Mutating a nanobody against a Streptomyces DUF4404 protein

An aspartate on one helix of the target, a DUF4404 family protein from Streptomyces, places a negative charge just a turn away from a greasy valine and leucine. Our nanobody is modelled over this patch, with its CDR3 reaching toward another helix and a short strand.

Target sequence: MGTYHFHGGVSGVQNSFGDHNQNLLVANLDELVERVRAEQPAQTSEAEQLRDELVLAATQNRPVDQSRTREWLTTIREGAGASSGVLTLVTSLTALLGL

Starting nanobody: QVQLQESGGGLVQAGGSLRLSCTTSGRTFGIAIISWFRQAPGEEREFVGAIMIESGNTYYADSVKGRFTISRDNAKNTFYLQMNSLKTEDTAVYYCAALQLTSGSSSVLIIYWGQGTQVTVSS

The two are predicted to dock like this:
């Protein structure tokens, strides 16, 4: 029984990683960005940077940058006003990430 | 179901340049990021850089920032790693990778890897 690395051809190794809640949150980040863009466009950059960091951290199998993530979440929350959709997502992200 | 193929590796003198390519095919819907990693013998695989598919934003490891550039061919499913000012410590097998978001009631993150292409930087 041997393992072989493919040479000169297309190959792939599929991996599933991260915990279930973190993966669900990453999968829904486009919804957060879309809602922020629609409801509080001044914070779109912060939402996009948050999405990018979560995707990068998942790709690298590393913890997110906590201080930057906290700053982005705070800015989005302060811009949310009375919107329950964005506040709900931000609250869930904050709890999931232990912030 | 995502296939990645690297090309463009080879032998180059220090100070030189190489351009690697990564062509994606198959069921590519939901790819969020295309990344480059490298692995030297006896070392762990290390992140080199990435491009976010939706925004086009690029990110680089500190060790390559300013020397390496990631770009995309708008008309093709091809991503490039331009490597300039190469050093002997850049010698490694270079891999491209795609992170795909799968949707549904139980979302899963799947990472696909290419086969790797050898880059050797001689002094």
């Amino acid at each position: 029984m041997g393992t072989y690395h493919f040479h000169g051809g297309v190959s792939g190794v599929q991996n599933s990683f991260g915990d279930h809640n973190q993966n669900l949150l990453v999968a829904n980040l486009d919804e957060l960005v879309e809602r922020v863009r629609a409801e509080q466009p001044a914070q779109t950059s912060e939402a996009e940077q948050l999405r990018d960091e979560l995707v990068l951290a998942a790709t690298q199998n590393r913890p997110v940058d906590q201080s930057r993530t906290r700053e982005w979440l705070t800015t989005i929350r302060e811009g949310a006003g009375a919107s329950s959709g964005v506040l709900t997502l931000v609250t869930s992200l904050t709890a999931l990430l232990g912030l | 179901q995502v296939q990645l193929q690297e090309s463009g590796g080879g032998l180059v003198q220090a100070g030189g340049s190489l351009r690697l390519s990564c062509t994606t095919s198959g069921r590519t819907f939901g790819i969020a990021i295309i990344s480059w990693f490298r692995q030297a013998p006896g070392e762990e695989r290390e992140f080199v850089g990435a491009i976010m598919i939706e925004s086009g934003n690029t990110y680089y490891a500190d060790s390559v920032k300013g020397r390496f550039t990631i770009s995309r061919d708008n008309a093709k499913n091809t991503f490039y790693l331009q490597m300039n000012s190469l050093k002997t410590e850049d010698t490694a097998v270079y891999y491209c990778a795609a992170l795909q978001l799968t949707s549904g009631s139980s979302s899963v993150l799947i990472i696909y890897w290419g086969q790797g292409t050898q880059v050797t930087v001689s002094s």

The patch consists of target Asp52, Val55 and Leu56. Numbering is sequential along each chain and follows no antibody scheme. Every mutation is in the binder, and each round is compared with the parent, the best design so far. All structures and changes in binding here are predicted, not measured.

Rank Y59R with L109Y against the parent: which binds more strongly? Tyr59 hydrogen-bonds to target Asp52 and rests on Leu56, while Leu109 meets target Asn23 and Val26. The parent is predicted to be far stronger. The variant cannot be placed reliably on the target, and neither mutation can be blamed alone.

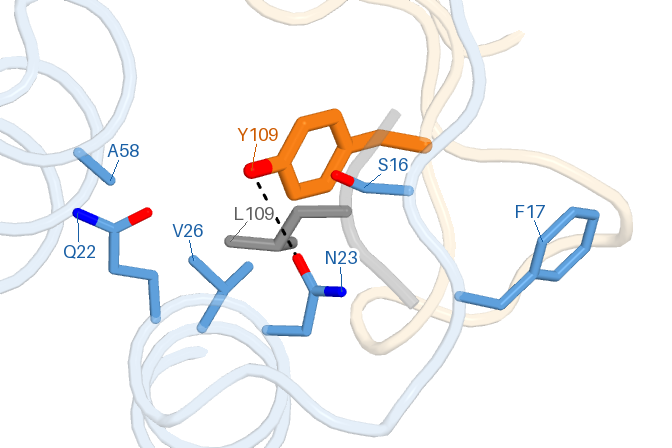
L109Y, with the old side chain gray, the new one orange, and target residues including Asn23 and Val26 blue. In every panel, a dashed line is a polar contact in that particular model; only those that persist from model to model count as bonds in the text.

Is binding gained or reduced with S55R? Ser55, in CDR2, only grazes target Arg51 and Asp52. Predicted binding is greatly reduced. No dependable model of the complex emerges, so contacts cannot explain the loss.

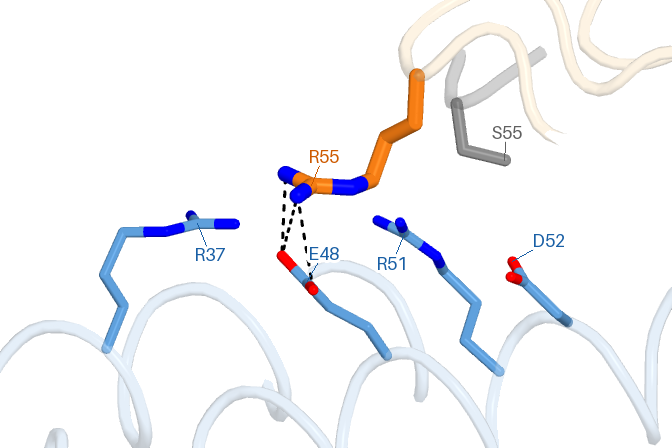
S55R among target Arg37, Glu48, Arg51 and Asp52.

What happens to binding if we go with S106Q? Ser106, in CDR3, has no lasting contact with the target. The prediction is roughly unchanged. Glutamine finds no partner either, which probably explains the tie, although binder Trp113 picks up target Phe6.

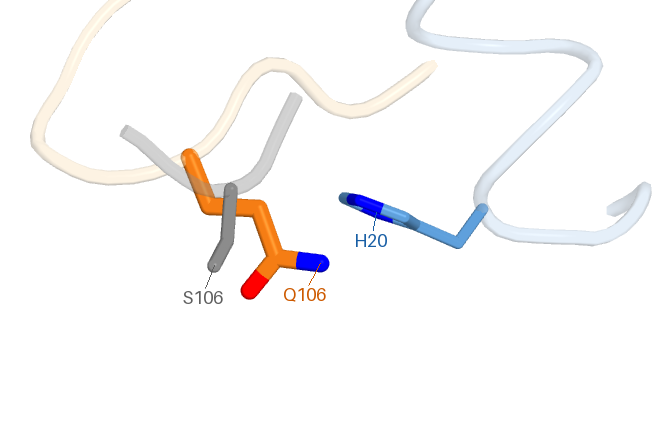
S106Q with target His20.

Does L99W with S106T cost us anything? Leu99 brushes target Val55, Ala58 and Thr59, while Ser106 is free. Yes, much of the predicted binding is lost, and the binder's placement becomes uncertain. Tryptophan may be too bulky here, though it is not tested alone.

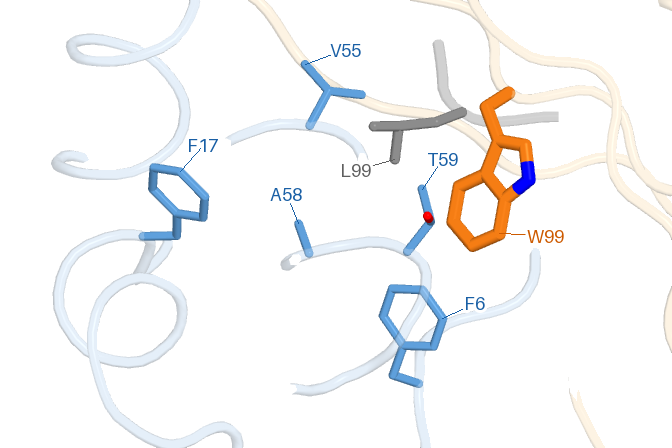
L99W near target Val55, Ala58 and Thr59.

Does M52N with I111L make the binder stickier? Met52 lies across target Asp52, Val55 and Leu56, and Ile111 touches target Asn15. No, it is predicted to be much less sticky. There is no reliable complex to inspect, but a short polar asparagine plausibly covers the greasy patch poorly.

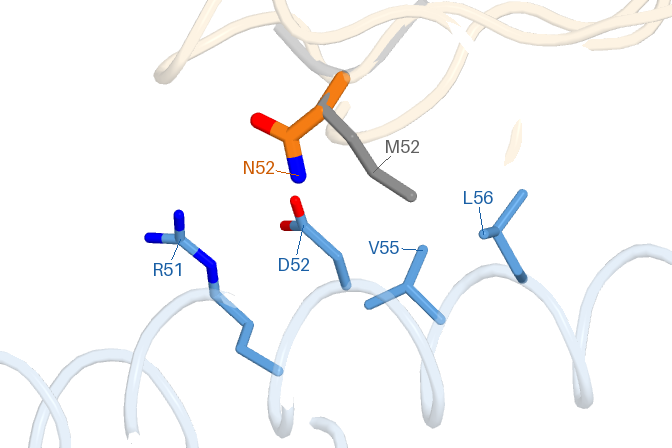
M52N, laid onto the earlier design's pose, with target Asp52, Val55 and Leu56.

Compare the M52W and L109H variant with the parent: which binds more tightly? Met52 covers the target's Val55 and Leu56, and Leu109 its Asn23 and Val26. The parent does, by a wide computed margin. The variant has no convincing placement; rigid rings may fit poorly where these more flexible side chains sit.

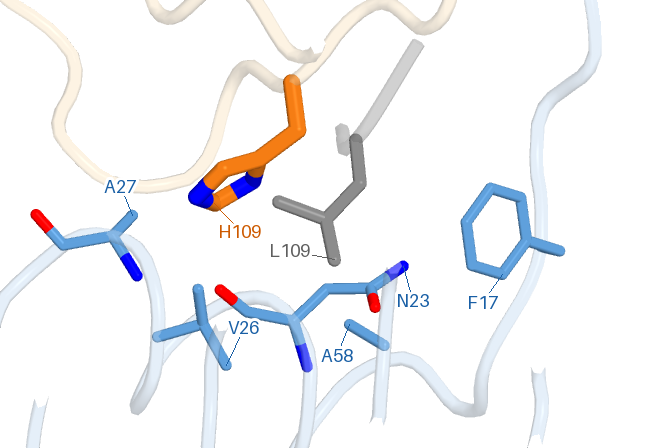
L109H, laid onto the earlier design's pose, with target Asn23, Val26 and Ala27.

Which ranks higher, the parent or I33N with M52E? Ile33, in CDR1, shares target Val55 and Leu56 with binder Met52. The parent is predicted to bind far more strongly. The variant yields no trustworthy structure, though repulsion between glutamate and target Asp52 is a reasonable guess.

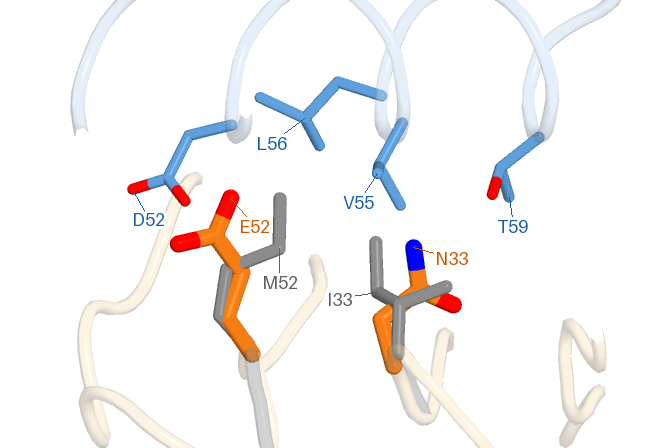
M52E and I33N, laid onto the earlier design's pose, with target Asp52, Val55, Leu56 and Thr59.

Is binding gained or reduced with I33N alone? Ile33 leans on target Val55 and Leu56. Predicted binding is gained, and this variant becomes the parent. Asn33 keeps target Val55 and hydrogen-bonds to Thr59, whose hydroxyl likely suits an amide. The binder shifts, adding hydrogen bonds from its Ser55 to target Asp52 and from its Thr102 backbone to target Asn23. This points to M52E as the previous round's problem.

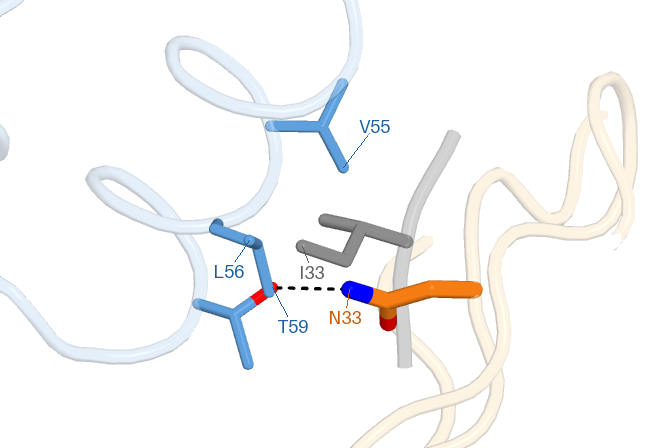
I33N beside target Val55, Leu56 and Thr59.

What happens if we go with V108I? Val108 now skims target Val13, Gln14 and Gln22. Nothing much happens to computed binding, so the parent stays. Ile108 reaches target Asp19, and the backbone hydrogen bond to target Asn23 passes from binder Thr102 to Ser107, apparently an even trade.

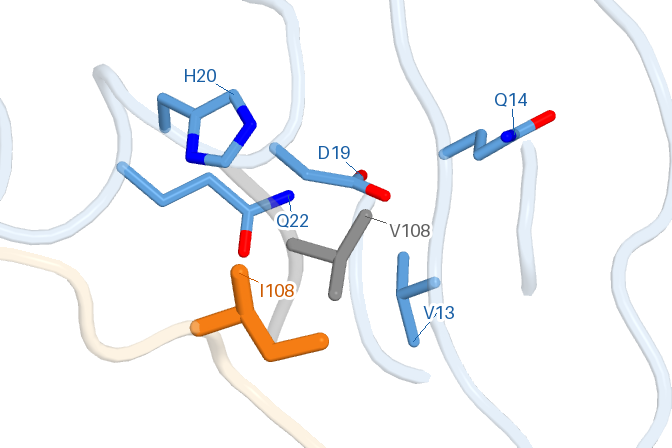
V108I with target Val13, Gln14, Asp19 and Gln22.

Is there a cost to Y59K with I110N? Tyr59 engages target Asp52 and Leu56, while Ile110 hardly reaches target Val10 and Ser11. Yes, the predicted cost is large. In a shifted complex, Asn110 hydrogen-bonds to the backbone of target His5. Lys59 keeps target Leu56 but loses Asp52, suggesting that an opposite charge cannot simply replace a well-placed tyrosine.

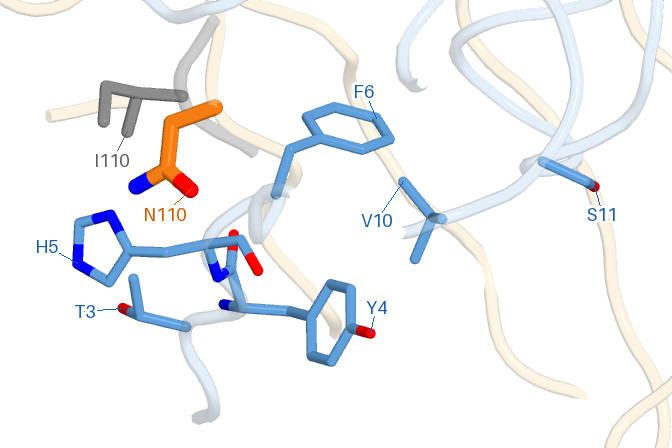
I110N with target His5, Val10 and Ser11.

Does M52F make this binder stickier? Met52 still spans target Asp52, Val55 and Leu56. No, it is far less sticky in the prediction, with no credible bound arrangement. Phenylalanine is also hydrophobic, so methionine's slim, flexible shape probably matters.

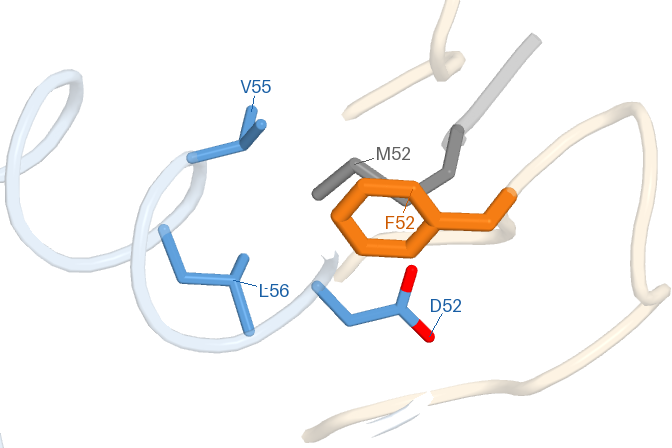
M52F beside target Asp52, Val55 and Leu56.

Compare S107P with the parent: which binds more tightly? Ser107 touches target His20 and makes a backbone hydrogen bond to Gln22. The S107P variant is predicted to, and it is carried forward. The binder repositions, and the Pro107 backbone bonds to target Asn23. Some other contacts disappear, so the gain may come from proline stiffening CDR3.

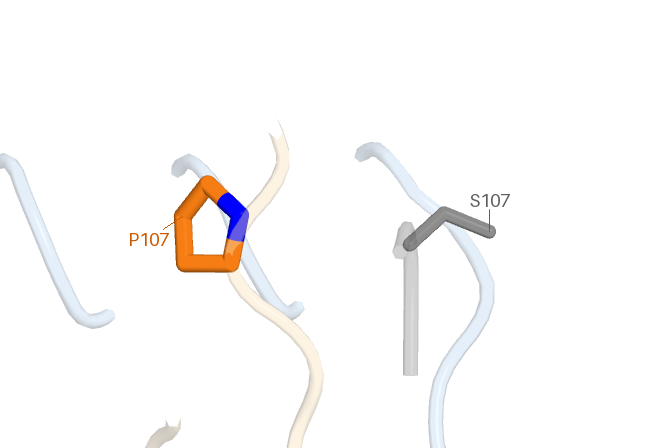
S107P, with the old binder laid onto the new pose and no target residue near enough to draw.

How does E54D with P107L rank against the parent? Glu54 forms a salt bridge with target Arg37 but sits near the like-charged Glu34, and Pro107 bonds to target Asn23. The predictions look equivalent, and neither mutation is kept. Both interactions survive a shift, which may explain the tie, while Asp54 adds target Arg51 and Leu107 adds target Ala27.

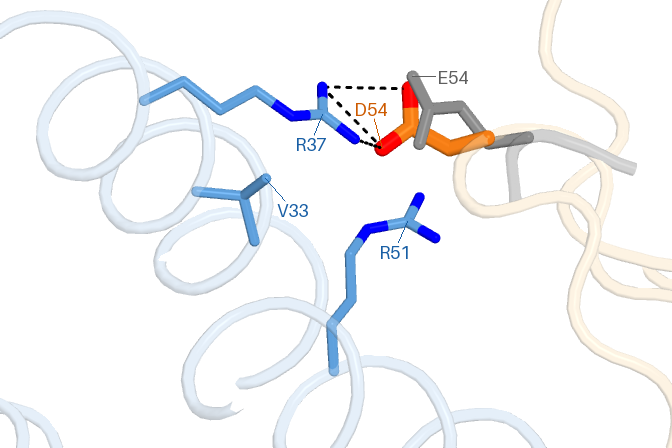
E54D with target Val33, Arg37 and Arg51.

Is binding gained or reduced with S55H? Ser55 hydrogen-bonds to target Asp52. Neither; modelled binding is about the same, and serine stays. His55 preserves that bond and reaches target Glu48, so there appears to be room for a larger side chain.

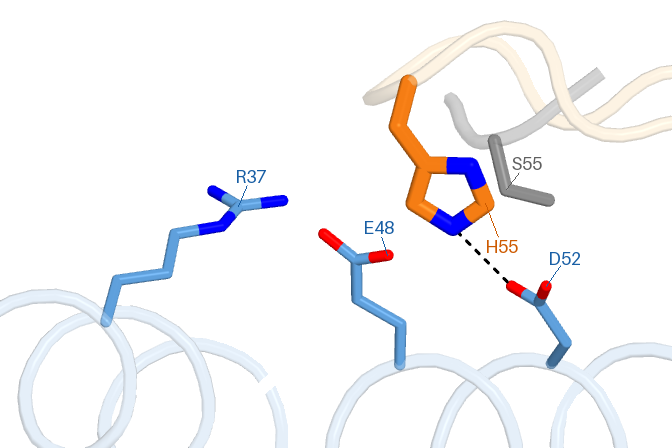
S55H with target Arg37, Glu48 and Asp52.

What happens if we combine S55R and I111H? Ser55 bonds to target Asp52, and Ile111 lightly contacts target Thr59. Predicted binding improves, and both mutations join the parent. Arg55 forms salt bridges with target Glu48 and Asp52, despite the nearby positive Arg37, and His111 settles against target Thr59. Either could supply the gain. S55R alone fares badly in the starting design, so its effect seems to depend on His111 or the intervening mutations.

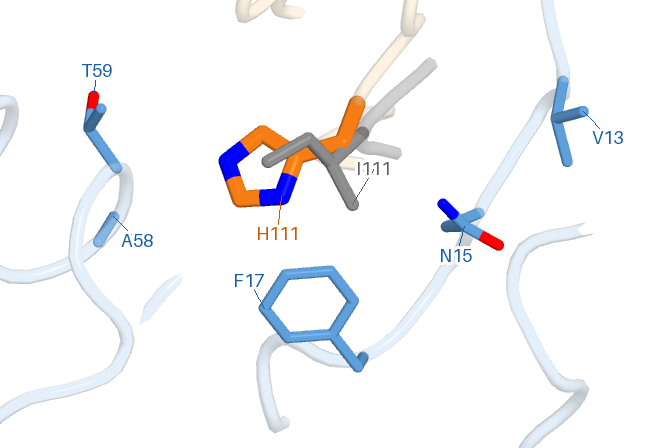
I111H with target Asn15, Phe17, Ala58 and Thr59.

Does A50I with L109Y cost us anything? Ala50 just reaches target Leu56, while Leu109 lies against target Gln22 and Val26 and makes a backbone bond to Asn23. Yes, predicted binding falls steeply. Ile50 meets target Thr59, and Tyr109 meets target Tyr4 and Val26. The added bulk seems to displace the binder, whose Asn33 loses target Thr59 and whose Met52 loses target Leu56.

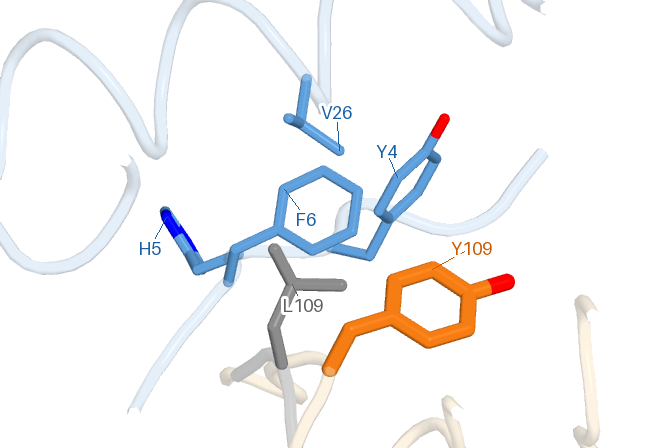
L109Y, with the old binder laid onto the new pose, near target Tyr4 and Val26.

Is the binder stickier with H111W? His111 rests against target Thr59. No, it is expected to be much less sticky. Trp111 keeps that contact and pairs backbones with target Gln14, but binder Phe37 loses target Thr59 and binder Met52 loses target Asp52. The larger ring may disturb the surrounding fit.

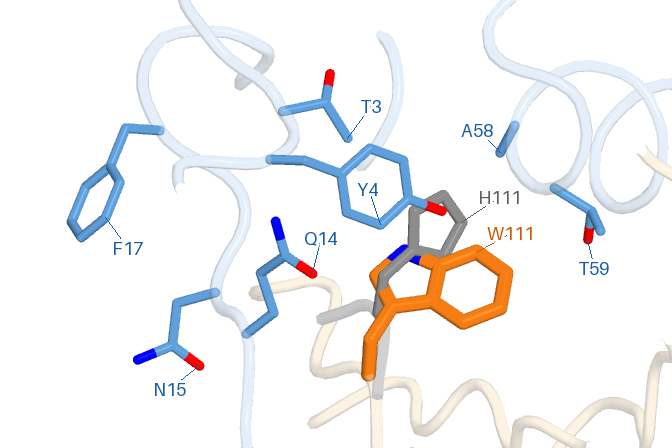
H111W with target Gln14, Asn15 and Thr59.

Which binds more tightly, the P107Y variant or the parent? Pro107 now makes only glancing contact with target Asn23 and Ala27. The parent does, according to the prediction. Tyr107 lies on target Ala27 as the binder shifts. Leucine is tolerated here alongside E54D, so ring bulk may matter more than losing proline.

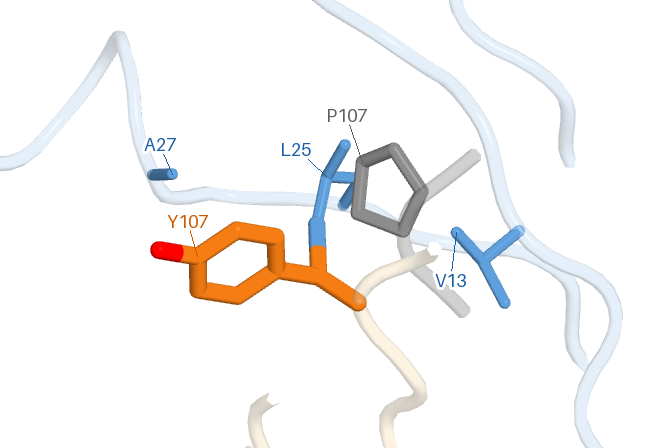
P107Y with target Val13, Leu25 and Ala27.

Rank Y59T with P107L against the parent: which is stronger? Tyr59 holds target Asp52 and Leu56, while Pro107 grazes target Asn23 and Ala27. The parent is computed to be far stronger. Leu107 contacts target Asn23, and the new threonine keeps target Leu56 but loses Asp52. Given leucine's earlier showing, the missing tyrosine is the likelier cause.

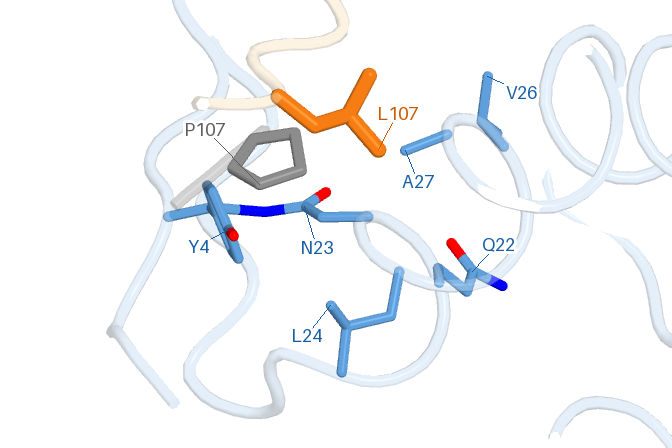
P107L with target Asn23, Leu24 and Ala27.

The best design overall carries I33N, S55R, S107P and I111H. It has a confidently modelled interface and is predicted to bind far better than the start.

Final nanobody: QVQLQESGGGLVQAGGSLRLSCTTSGRTFGIANISWFRQAPGEEREFVGAIMIERGNTYYADSVKGRFTISRDNAKNTFYLQMNSLKTEDTAVYYCAALQLTSGSSPVLIHYWGQGTQVTVSS

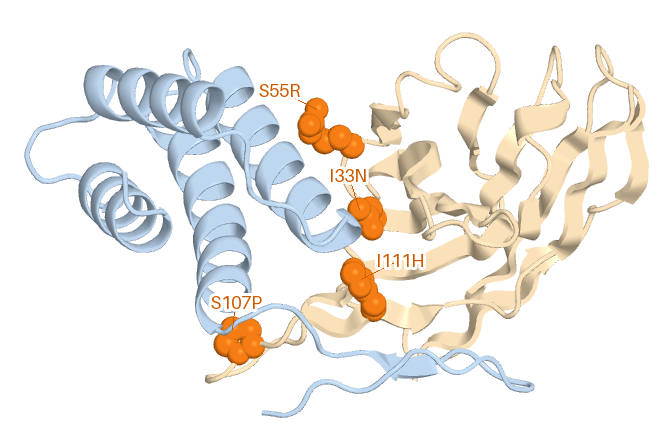
The final complex, with the target pale blue, the binder pale orange and side chains that differ from the start as orange spheres.

The predictions favor a binder built around target Asp52, Val55 and Leu56. On the binder, that means a flexible hydrophobic Met52 over the patch, with Tyr59 and Asn57 hydrogen-bonding to the aspartate. They also favor a small polar Asn33 facing target Thr59, and proline at binder position 107. Binder Arg55, facing the target's acidic residues, and His111 are supported as a pair. Binder Leu101 and Leu109 supply aliphatic cover for target Val26.

The predictions argue against replacing binder Met52 or Tyr59, since every variant that does so fares far worse, although most carry another mutation. They also disfavor large aromatic rings at binder positions 107 and 111 and, less certainly, 99 and 109. Positions 106 and 108 look more forgiving, but extra contact alone does not reliably improve predicted binding.